Reading a nanobody interface against a DUF4258 protein

How does a binder grip a surface that mixes greasy side chains with acids and exposed backbone? It has to cover the nonpolar parts without leaving the polar groups short of partners. That is the problem posed by this site on a DUF4258 domain-containing protein from Bacillota. All structures and binding outcomes here are computed, and none is measured in the lab.

The target: MWLENGTDTAGLNHIITEHADDFLNKGITQEQIPDYVMNALENGKIVGYQGRGTGRPIYEFTYNGEIHKVAITVGNNGFIVGANPK

The starting nanobody: DVQLVESGGGLVQAGGSLRVSCAASGRTSILKIMGWFRQAPGKEREFVAAITWRNDITYYADSVKGRFTISRDSAKNTVYLQMNSLKPEDTAVYYCAANERIEFILGKTESKYKYWGQGTQVTVSS

Predicted structure:
């Protein structure tokens, strides 16, 4: 039901489902992941790219008073495709 | 508050190019995203393109992808829409819009944009 009109929500739920342990290992709880990713996109600066070629942009931003980095792929239609903490 | 002013509209032949501009002024530090919508006579206003304020992530409607390019000049608080390979169906009033939050379903949700310009007419003749 809630996924039918919220493809950004579906993308974030995918990240939560597939990658929650990666984020938790960096101190970011499952409940925090949506806000963490959105904060990076709103306020972060691209400081590098993960991988070769075009790569996945790495965003540096302040979260809860600390400097964080997260790699995020945003599709051409504006949907979040994937994310991994750094 | 934030004010948006569009410019650069005009008449152009099909296949031609045109660049429209949107200058933001006032409390621009609160903005997170700016974009373009357009409205043809008798039609609903539709999403065209958007760019994030901090890190220049761009998004496009399928109908303009590959032909239109959104960019910005942070020193001038100005966003540009370069429109190439124009078609008569691109004829519309083009509106600049901006918001304090990023909403990733931007193509469908003009209600997610708080600030709007008054529009600039683009007419593409056959």
């Amino acid at each position: 039901m809630w996924l039918e009109n919220g493809t950004d929500t579906a993308g974030l739920n995918h990240i939560i489902t597939e990658h929650a342990d990666d984020f938790l290992n960096k101190g970011i709880t499952q409940e925090q992941i949506p806000d963490y990713v959105m904060n990076a996109l709103e306020n972060g600066k691209i400081v590098g790219y993960q991988g070769r070629g075009t790569g996945r942009p790495i965003y540096e931003f302040t979260y809860n008073g600390e400097i964080h980095k997260v790699a995020i792929t945003v599709g051409n239609n504006g949907f979040i495709v994937g994310a991994n903490p750094k | 508050d934030v004010q948006l002013v569009e410019s650069g509209g005009g008449l152009v032949q099909a296949g031609g190019s045109l660049r429209v501009s949107c200058a933001a002024s006032g409390r621009t530090s609160i903005l997170k995203i700016m974009g373009w919508f357009r409205q043809a006579p008798g039609k609903e206003r539709e999403f065209v393109a958007a760019i994030t304020w901090r890190n220049d992530i761009t998004y496009y409607a399928d109908s303009v992808k590959g032909r239109f390019t959104i960019s910005r000049d942070s020193a001038k608080n100005t966003v540009y829409l370069q429109m190439n390979s124009l078609k008569p169906e691109d004829t519309a009033v083009y509106y600049c819009a901006a918001n304090e939050r990023i909403e990733f379903i931007l193509g469908k949700t003009e209600s997610k944009y708080k600030y709007w310009g008054q529009g600039t007419q683009v007419t593409v003749s056959s």

Residues are numbered sequentially along each chain, not by an antibody scheme. The site comprises a target helix bearing M38, L41, E42 and N43, strand residues I46, Y59 and V74, and loops spanning N5 to D8 and N76 to I80. The binder meets it mainly with CDR2 and CDR3. Each trial makes substitutions in the parent, meaning the best design so far, and is judged against it.

Would R54T, in CDR2, bind the target better or worse than the parent? Worse, by prediction. The binder's R54 rests on target N43 and hydrogen bonds to its backbone, though it also sits near the like charge of target K45. With threonine, the binder has no reliable modelled placement. The short side chain probably cannot reach N43, a loss that seems to outweigh any relief from repulsion.

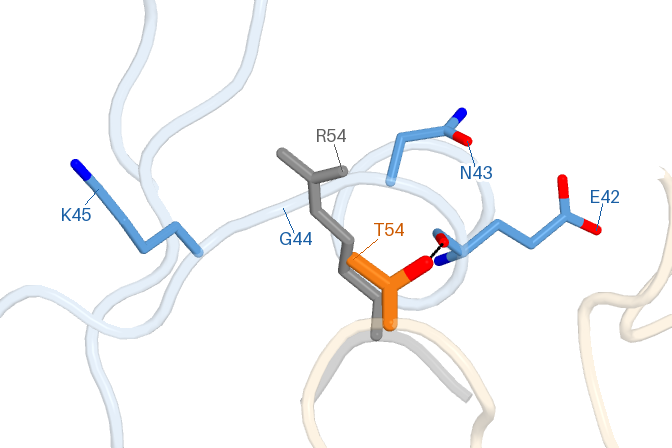
R54T near target E42, N43, G44 and K45, with the old side chain gray, the new one orange and target residues blue. Dashes in these pictures mark polar contacts in a single prediction; only those that persist from model to model count as bonds in the text.

Is it true that F104V, in CDR3, would leave binding unaffected? No, predicted binding drops. The parent's F104 lies against target D8 and M38, while the valine variant settles into no dependable position. Valine is also nonpolar, so the likely shortfall is in size and shape: it cannot cover the surface that a flat ring does.

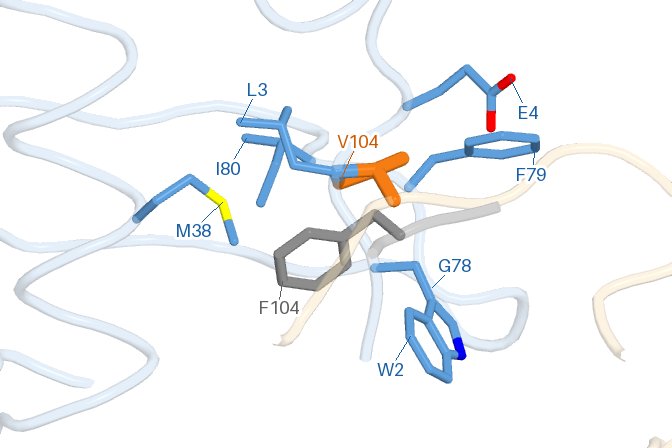
F104V near target W2, M38, F79 and I80.

Does Y59R/F104E give better affinity than the parent has? No, the expected affinity is poorer. The binder's Y59, in CDR2, lies on target V74 and G78, and its F104 on D8 and M38. Both rings give way to charged groups, and the modelled arrangement becomes uncertain. A glutamate near target D8 could be repelled, but the paired substitutions do not reveal how much each costs.

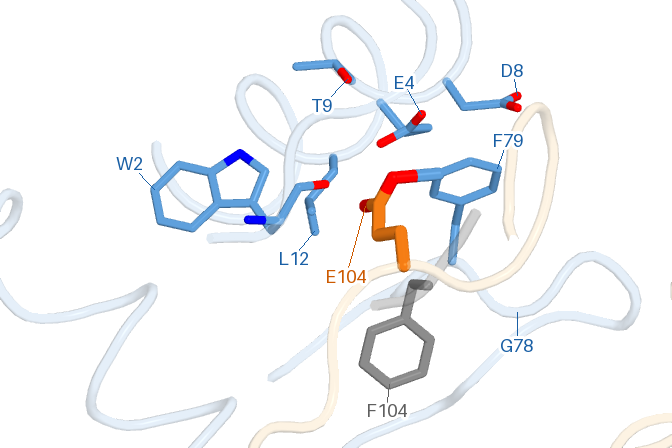
F104E near target W2, D8, L12 and F79.

Does I102K, in CDR3, lose or gain affinity? It is predicted to lose. The binder's I102 nestles against target M38 and E42, and its backbone hydrogen bonds to E42. A lysine might seem a natural partner for that acid, yet no trustworthy complex emerges. The position probably needs a nonpolar side chain to cover the helix.

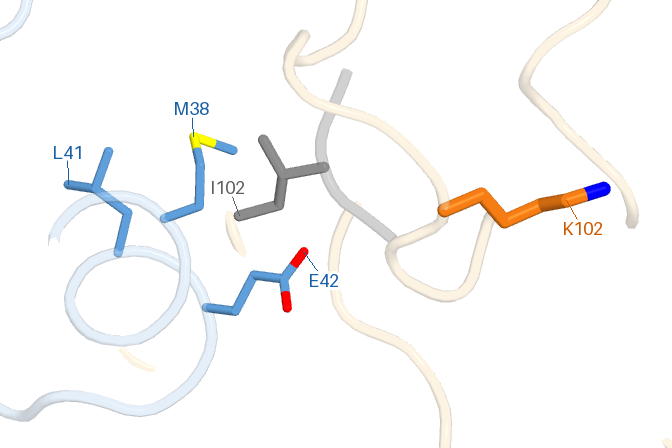
I102K, laid onto the earlier design's pose, near target M38, L41 and E42.

Is there any binding benefit from Y59V? Yes, a predicted benefit. The binder's tyrosine touches target V74 and G78, whereas valine keeps only G78. The binder's L106 now meets V74, and its N55 loses contact with target I46. Removing the ring may let CDR3 settle against the target in this parent. Y59V is carried forward.

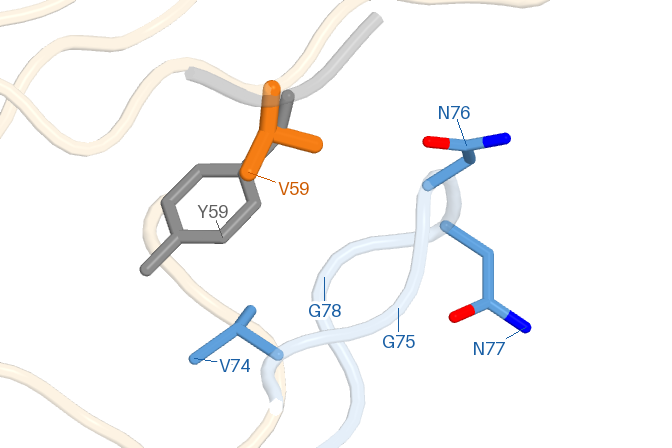
Y59V near target V74, G75, N76, N77 and G78.

Does R54H/R101L weaken or strengthen binding? It greatly weakens predicted binding. The binder's R54 hydrogen bonds to the backbone of target N43, and R101, in CDR3, forms a salt bridge with target E42. Histidine is shorter than arginine and leucine has no charge, and the variant cannot be placed with confidence. Either substitution, or both, could be responsible.

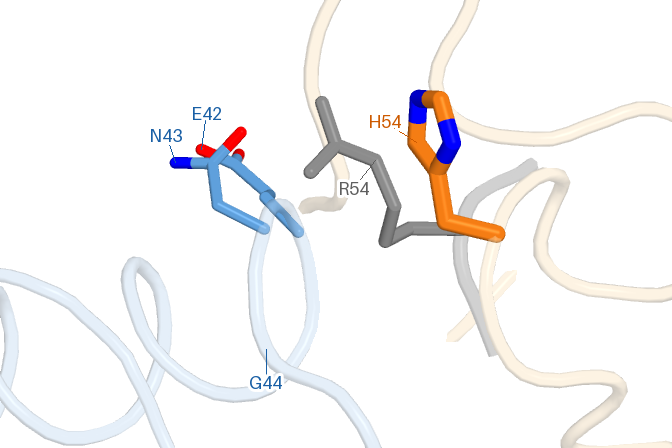
R54H near target E42, N43 and G44.

Would I102F bind better or worse than the parent? Far worse, by prediction. In this parent, I102 fits against target M38, L41 and E42 and keeps its backbone hydrogen bond to E42. Phenylalanine leaves the binding geometry unresolved. Given the lysine result, this spot appears to need a compact shape as well as nonpolar character.

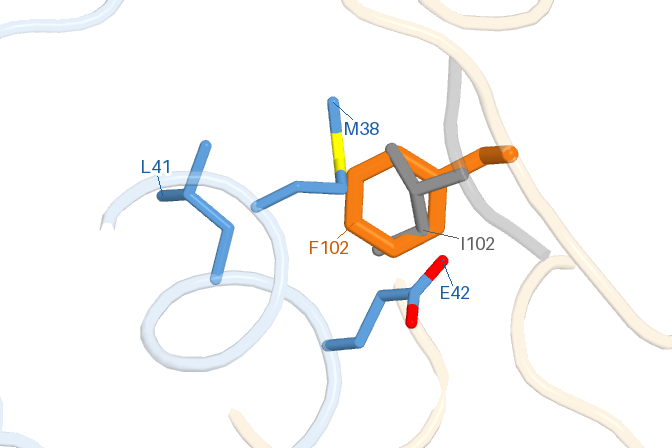
I102F near target M38, L41 and E42.

Is it true that I105V, in CDR3, would leave binding unaffected? Yes, predicted binding is essentially unchanged. The binder's I105 touches target D8 and F79 and makes a backbone hydrogen bond to D8. Valine retains only the F79 contact, which suggests that this residue's hold on D8 is dispensable. The parent keeps isoleucine.

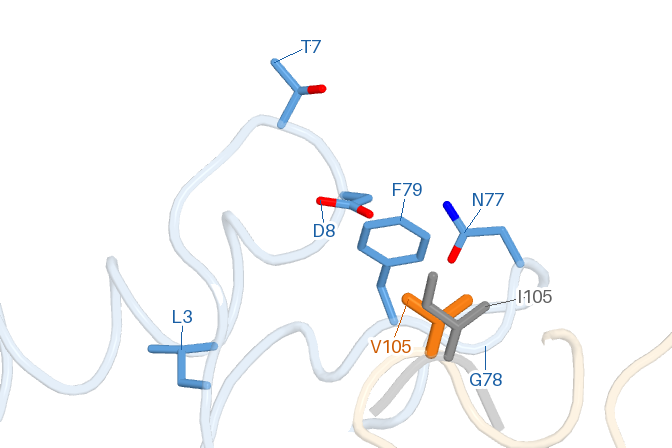
I105V near target T7, D8, G78 and F79.

Does I105P give better affinity than the parent has? Yes, the expected affinity is better. Proline has no backbone NH to donate, and it trades the D8 contacts for packing on target G78 and F79. Next door, the binder's F104 gains a hydrogen bond between its own backbone and that of target G6. Binder R54 also reaches target E42 and N55 regains I46, while V59 leaves G78. Proline's ring restricts the backbone and may hold CDR3 in a shape that suits the site. I105P is carried forward.

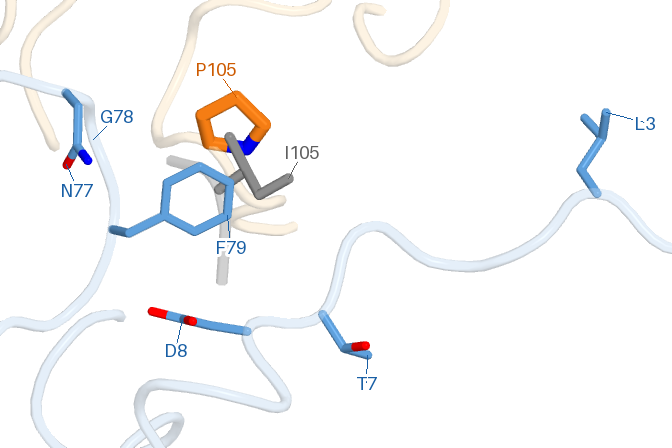
I105P near target D8, N77, G78 and F79.

Does F104W lose or gain affinity? It loses, in the prediction. By now the binder's F104 is surrounded by target T7, D8, M38, L41, F79 and I80, with its backbone bonded to G6. Tryptophan keeps M38, F79 and I80, and it touches target W2 and hydrogen bonds to its backbone, but it gives up G6, T7, D8 and L41. Smaller shifts occur elsewhere, including P105 leaving target G78. With valine also faring worse, the pocket seems sized for phenylalanine.

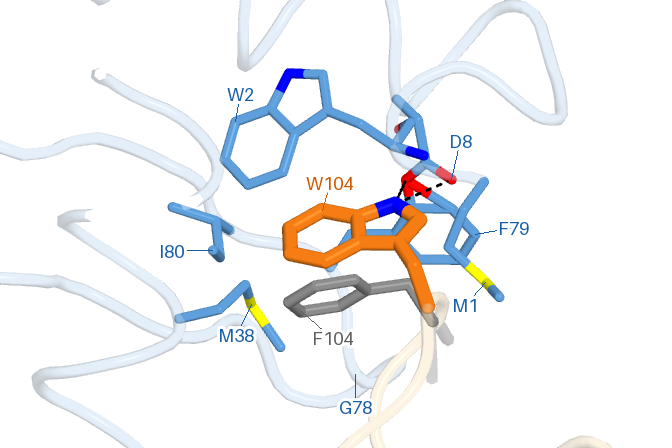
F104W near target W2, D8, M38, F79 and I80.

Is there any binding benefit from R101F/P105I? None: the pair is a large predicted liability. It removes the binder's salt bridge to target E42 and the proline lying on G78 and F79, and no convincing complex remains. Undoing the proline probably costs something. However, the variant differs from the earlier Y59V parent only by R101F, and that parent had a defined interface, which points to the arginine's importance.

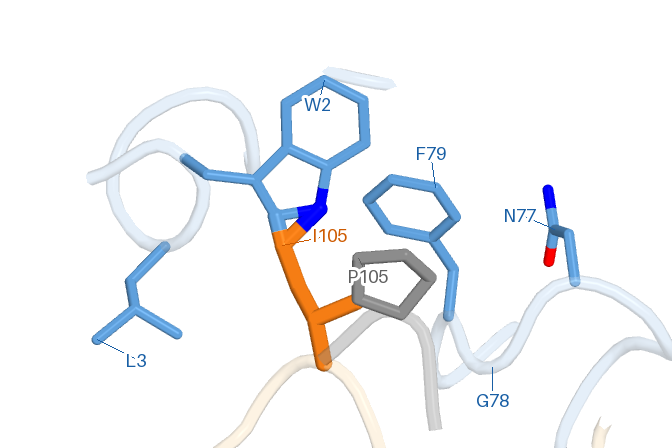
P105I near target N77, G78 and F79.

Does I57L/E103S weaken or strengthen binding? It strengthens predicted binding. In CDR2, I57 touches target Y59, whereas leucine touches V74. In CDR3, E103 only grazes target N5 and G6, whereas serine sits against G6. The binder's framework also engages target N76, through a backbone hydrogen bond from Y60 and packing by K65. Leucine may fit the strand better, and serine removes an acid facing an already acidic surface, but their contributions cannot be separated. Both are carried forward.

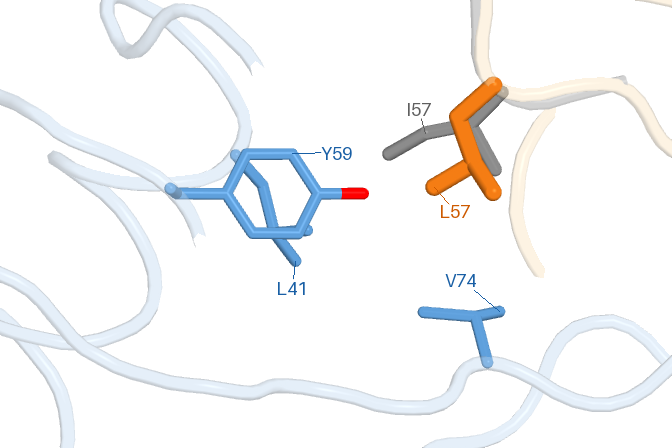
I57L near target L41, Y59 and V74.

Would N55K, in CDR2, bind better or worse than the parent? Far worse, by prediction. The binder's N55 hydrogen bonds to the backbone of target L41 and G44 and rests against target I46 and Y59. Lysine makes no lasting contact. Binder D56 picks up I46, but R54 loses E42. A short amide seems to match the exposed backbone at the helix end in a way that a long, charged chain cannot.

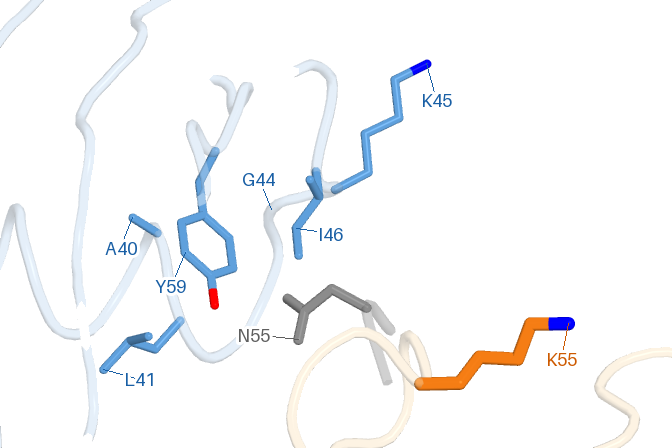
N55K near target L41, G44, K45, I46 and Y59.

Is it true that I102F would leave binding unaffected in the present parent? No, predicted binding drops sharply. This time the complex is defined, and phenylalanine keeps isoleucine's contacts with target M38, L41 and E42, including the backbone hydrogen bond. The losses fall on other binder residues: R54 no longer packs on E42 or N43, nor R101 on E42. The bulkier ring may push the arginines away from the helix, so an intact set of local contacts can hide a poor fit.

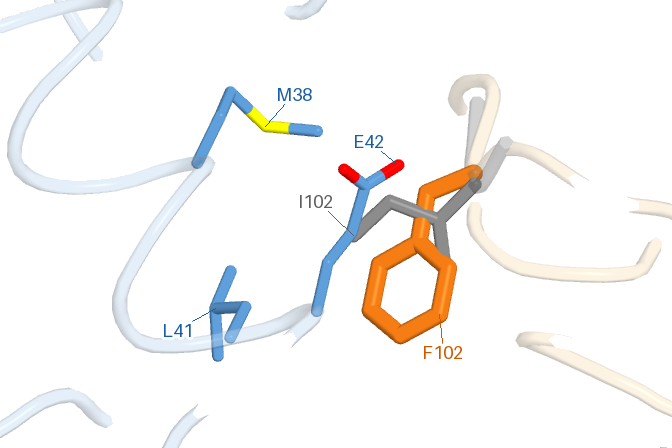
I102F near target M38, L41 and E42.

Does V59Y give better affinity than the parent has? No, the expected affinity is about equal. The binder's V59 only brushes target G75, N76 and G78. Tyrosine packs on N77 and G78 and hydrogen bonds to the N77 backbone, but binder Y60 and K65 lose N76, and F104 loses T7. These changes appear to cancel, so valine's earlier advantage seems to depend on the surrounding residues. The parent keeps valine.

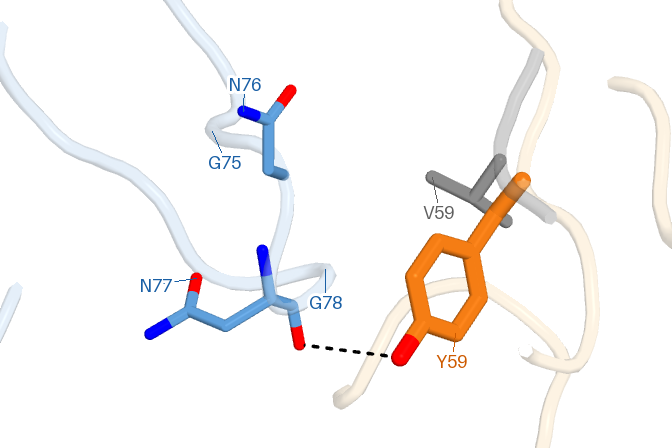
V59Y near target G75, N76, N77 and G78.

Does L106V, in CDR3, lose or gain affinity? It is predicted to lose. Like leucine, valine packs on target V74 and G78 and bonds backbone to backbone with G78, so its own contacts do not explain the result. Elsewhere, binder V59 gains G78, but S103 and F104 lose their links to target G6, and Y60 loses its bond to N76. The shorter side chain, branched close to the backbone, may shift the loop. Leucine stays.

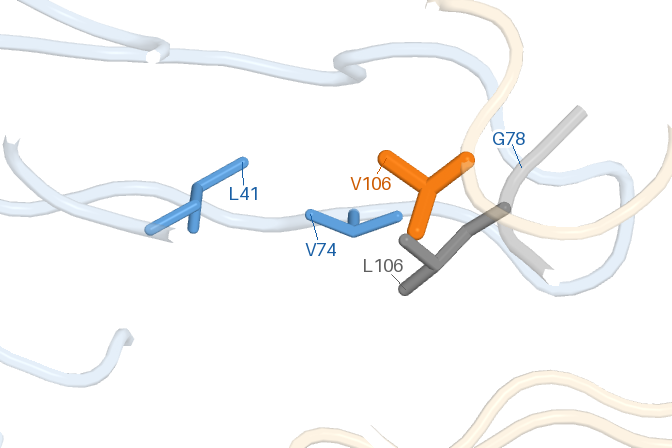
L106V near target L41, V74 and G78.

The best design overall is I57L/Y59V/E103S/I105P. It is predicted to bind far better than the starting nanobody, and its interface is modelled with confidence.

Its sequence: DVQLVESGGGLVQAGGSLRVSCAASGRTSILKIMGWFRQAPGKEREFVAAITWRNDLTVYADSVKGRFTISRDSAKNTVYLQMNSLKPEDTAVYYCAANERISFPLGKTESKYKYWGQGTQVTVSS

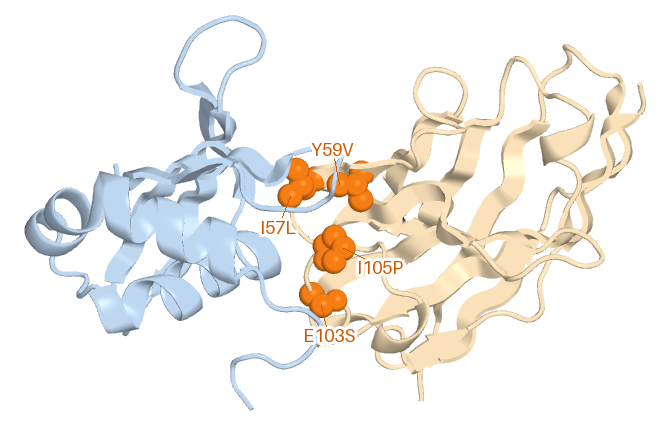
The whole final complex, with the target pale blue, the binder pale orange and the side chains that differ from the start as orange spheres.

What does this target want from a binder? The predictions favor a nonpolar CDR3 core of closely matched sizes: isoleucine at 102 against the target helix, phenylalanine at 104 among target M38, L41, F79 and I80, and leucine at 106 on V74 and G78. Proline is favored at 105, alongside backbone hydrogen bonds from its neighbors to target G6 and G78. Around this core, the predictions favor asparagine at 55 for the backbone of target L41 and G44, arginine at 54 for N43 and, on less direct evidence, arginine at 101 for E42. Leucine at 57 and serine at 103 are supported as a pair, while 59 accepts valine or tyrosine in the final setting.

The predictions argue against lysine at 55 or 102, an aromatic ring at 102, a much smaller or larger side chain at 104, shortening 54 or 106, and giving up the salt bridge from 101. Each substitution is best judged across the whole interface, because a residue can keep its own contacts while its neighbors lose theirs.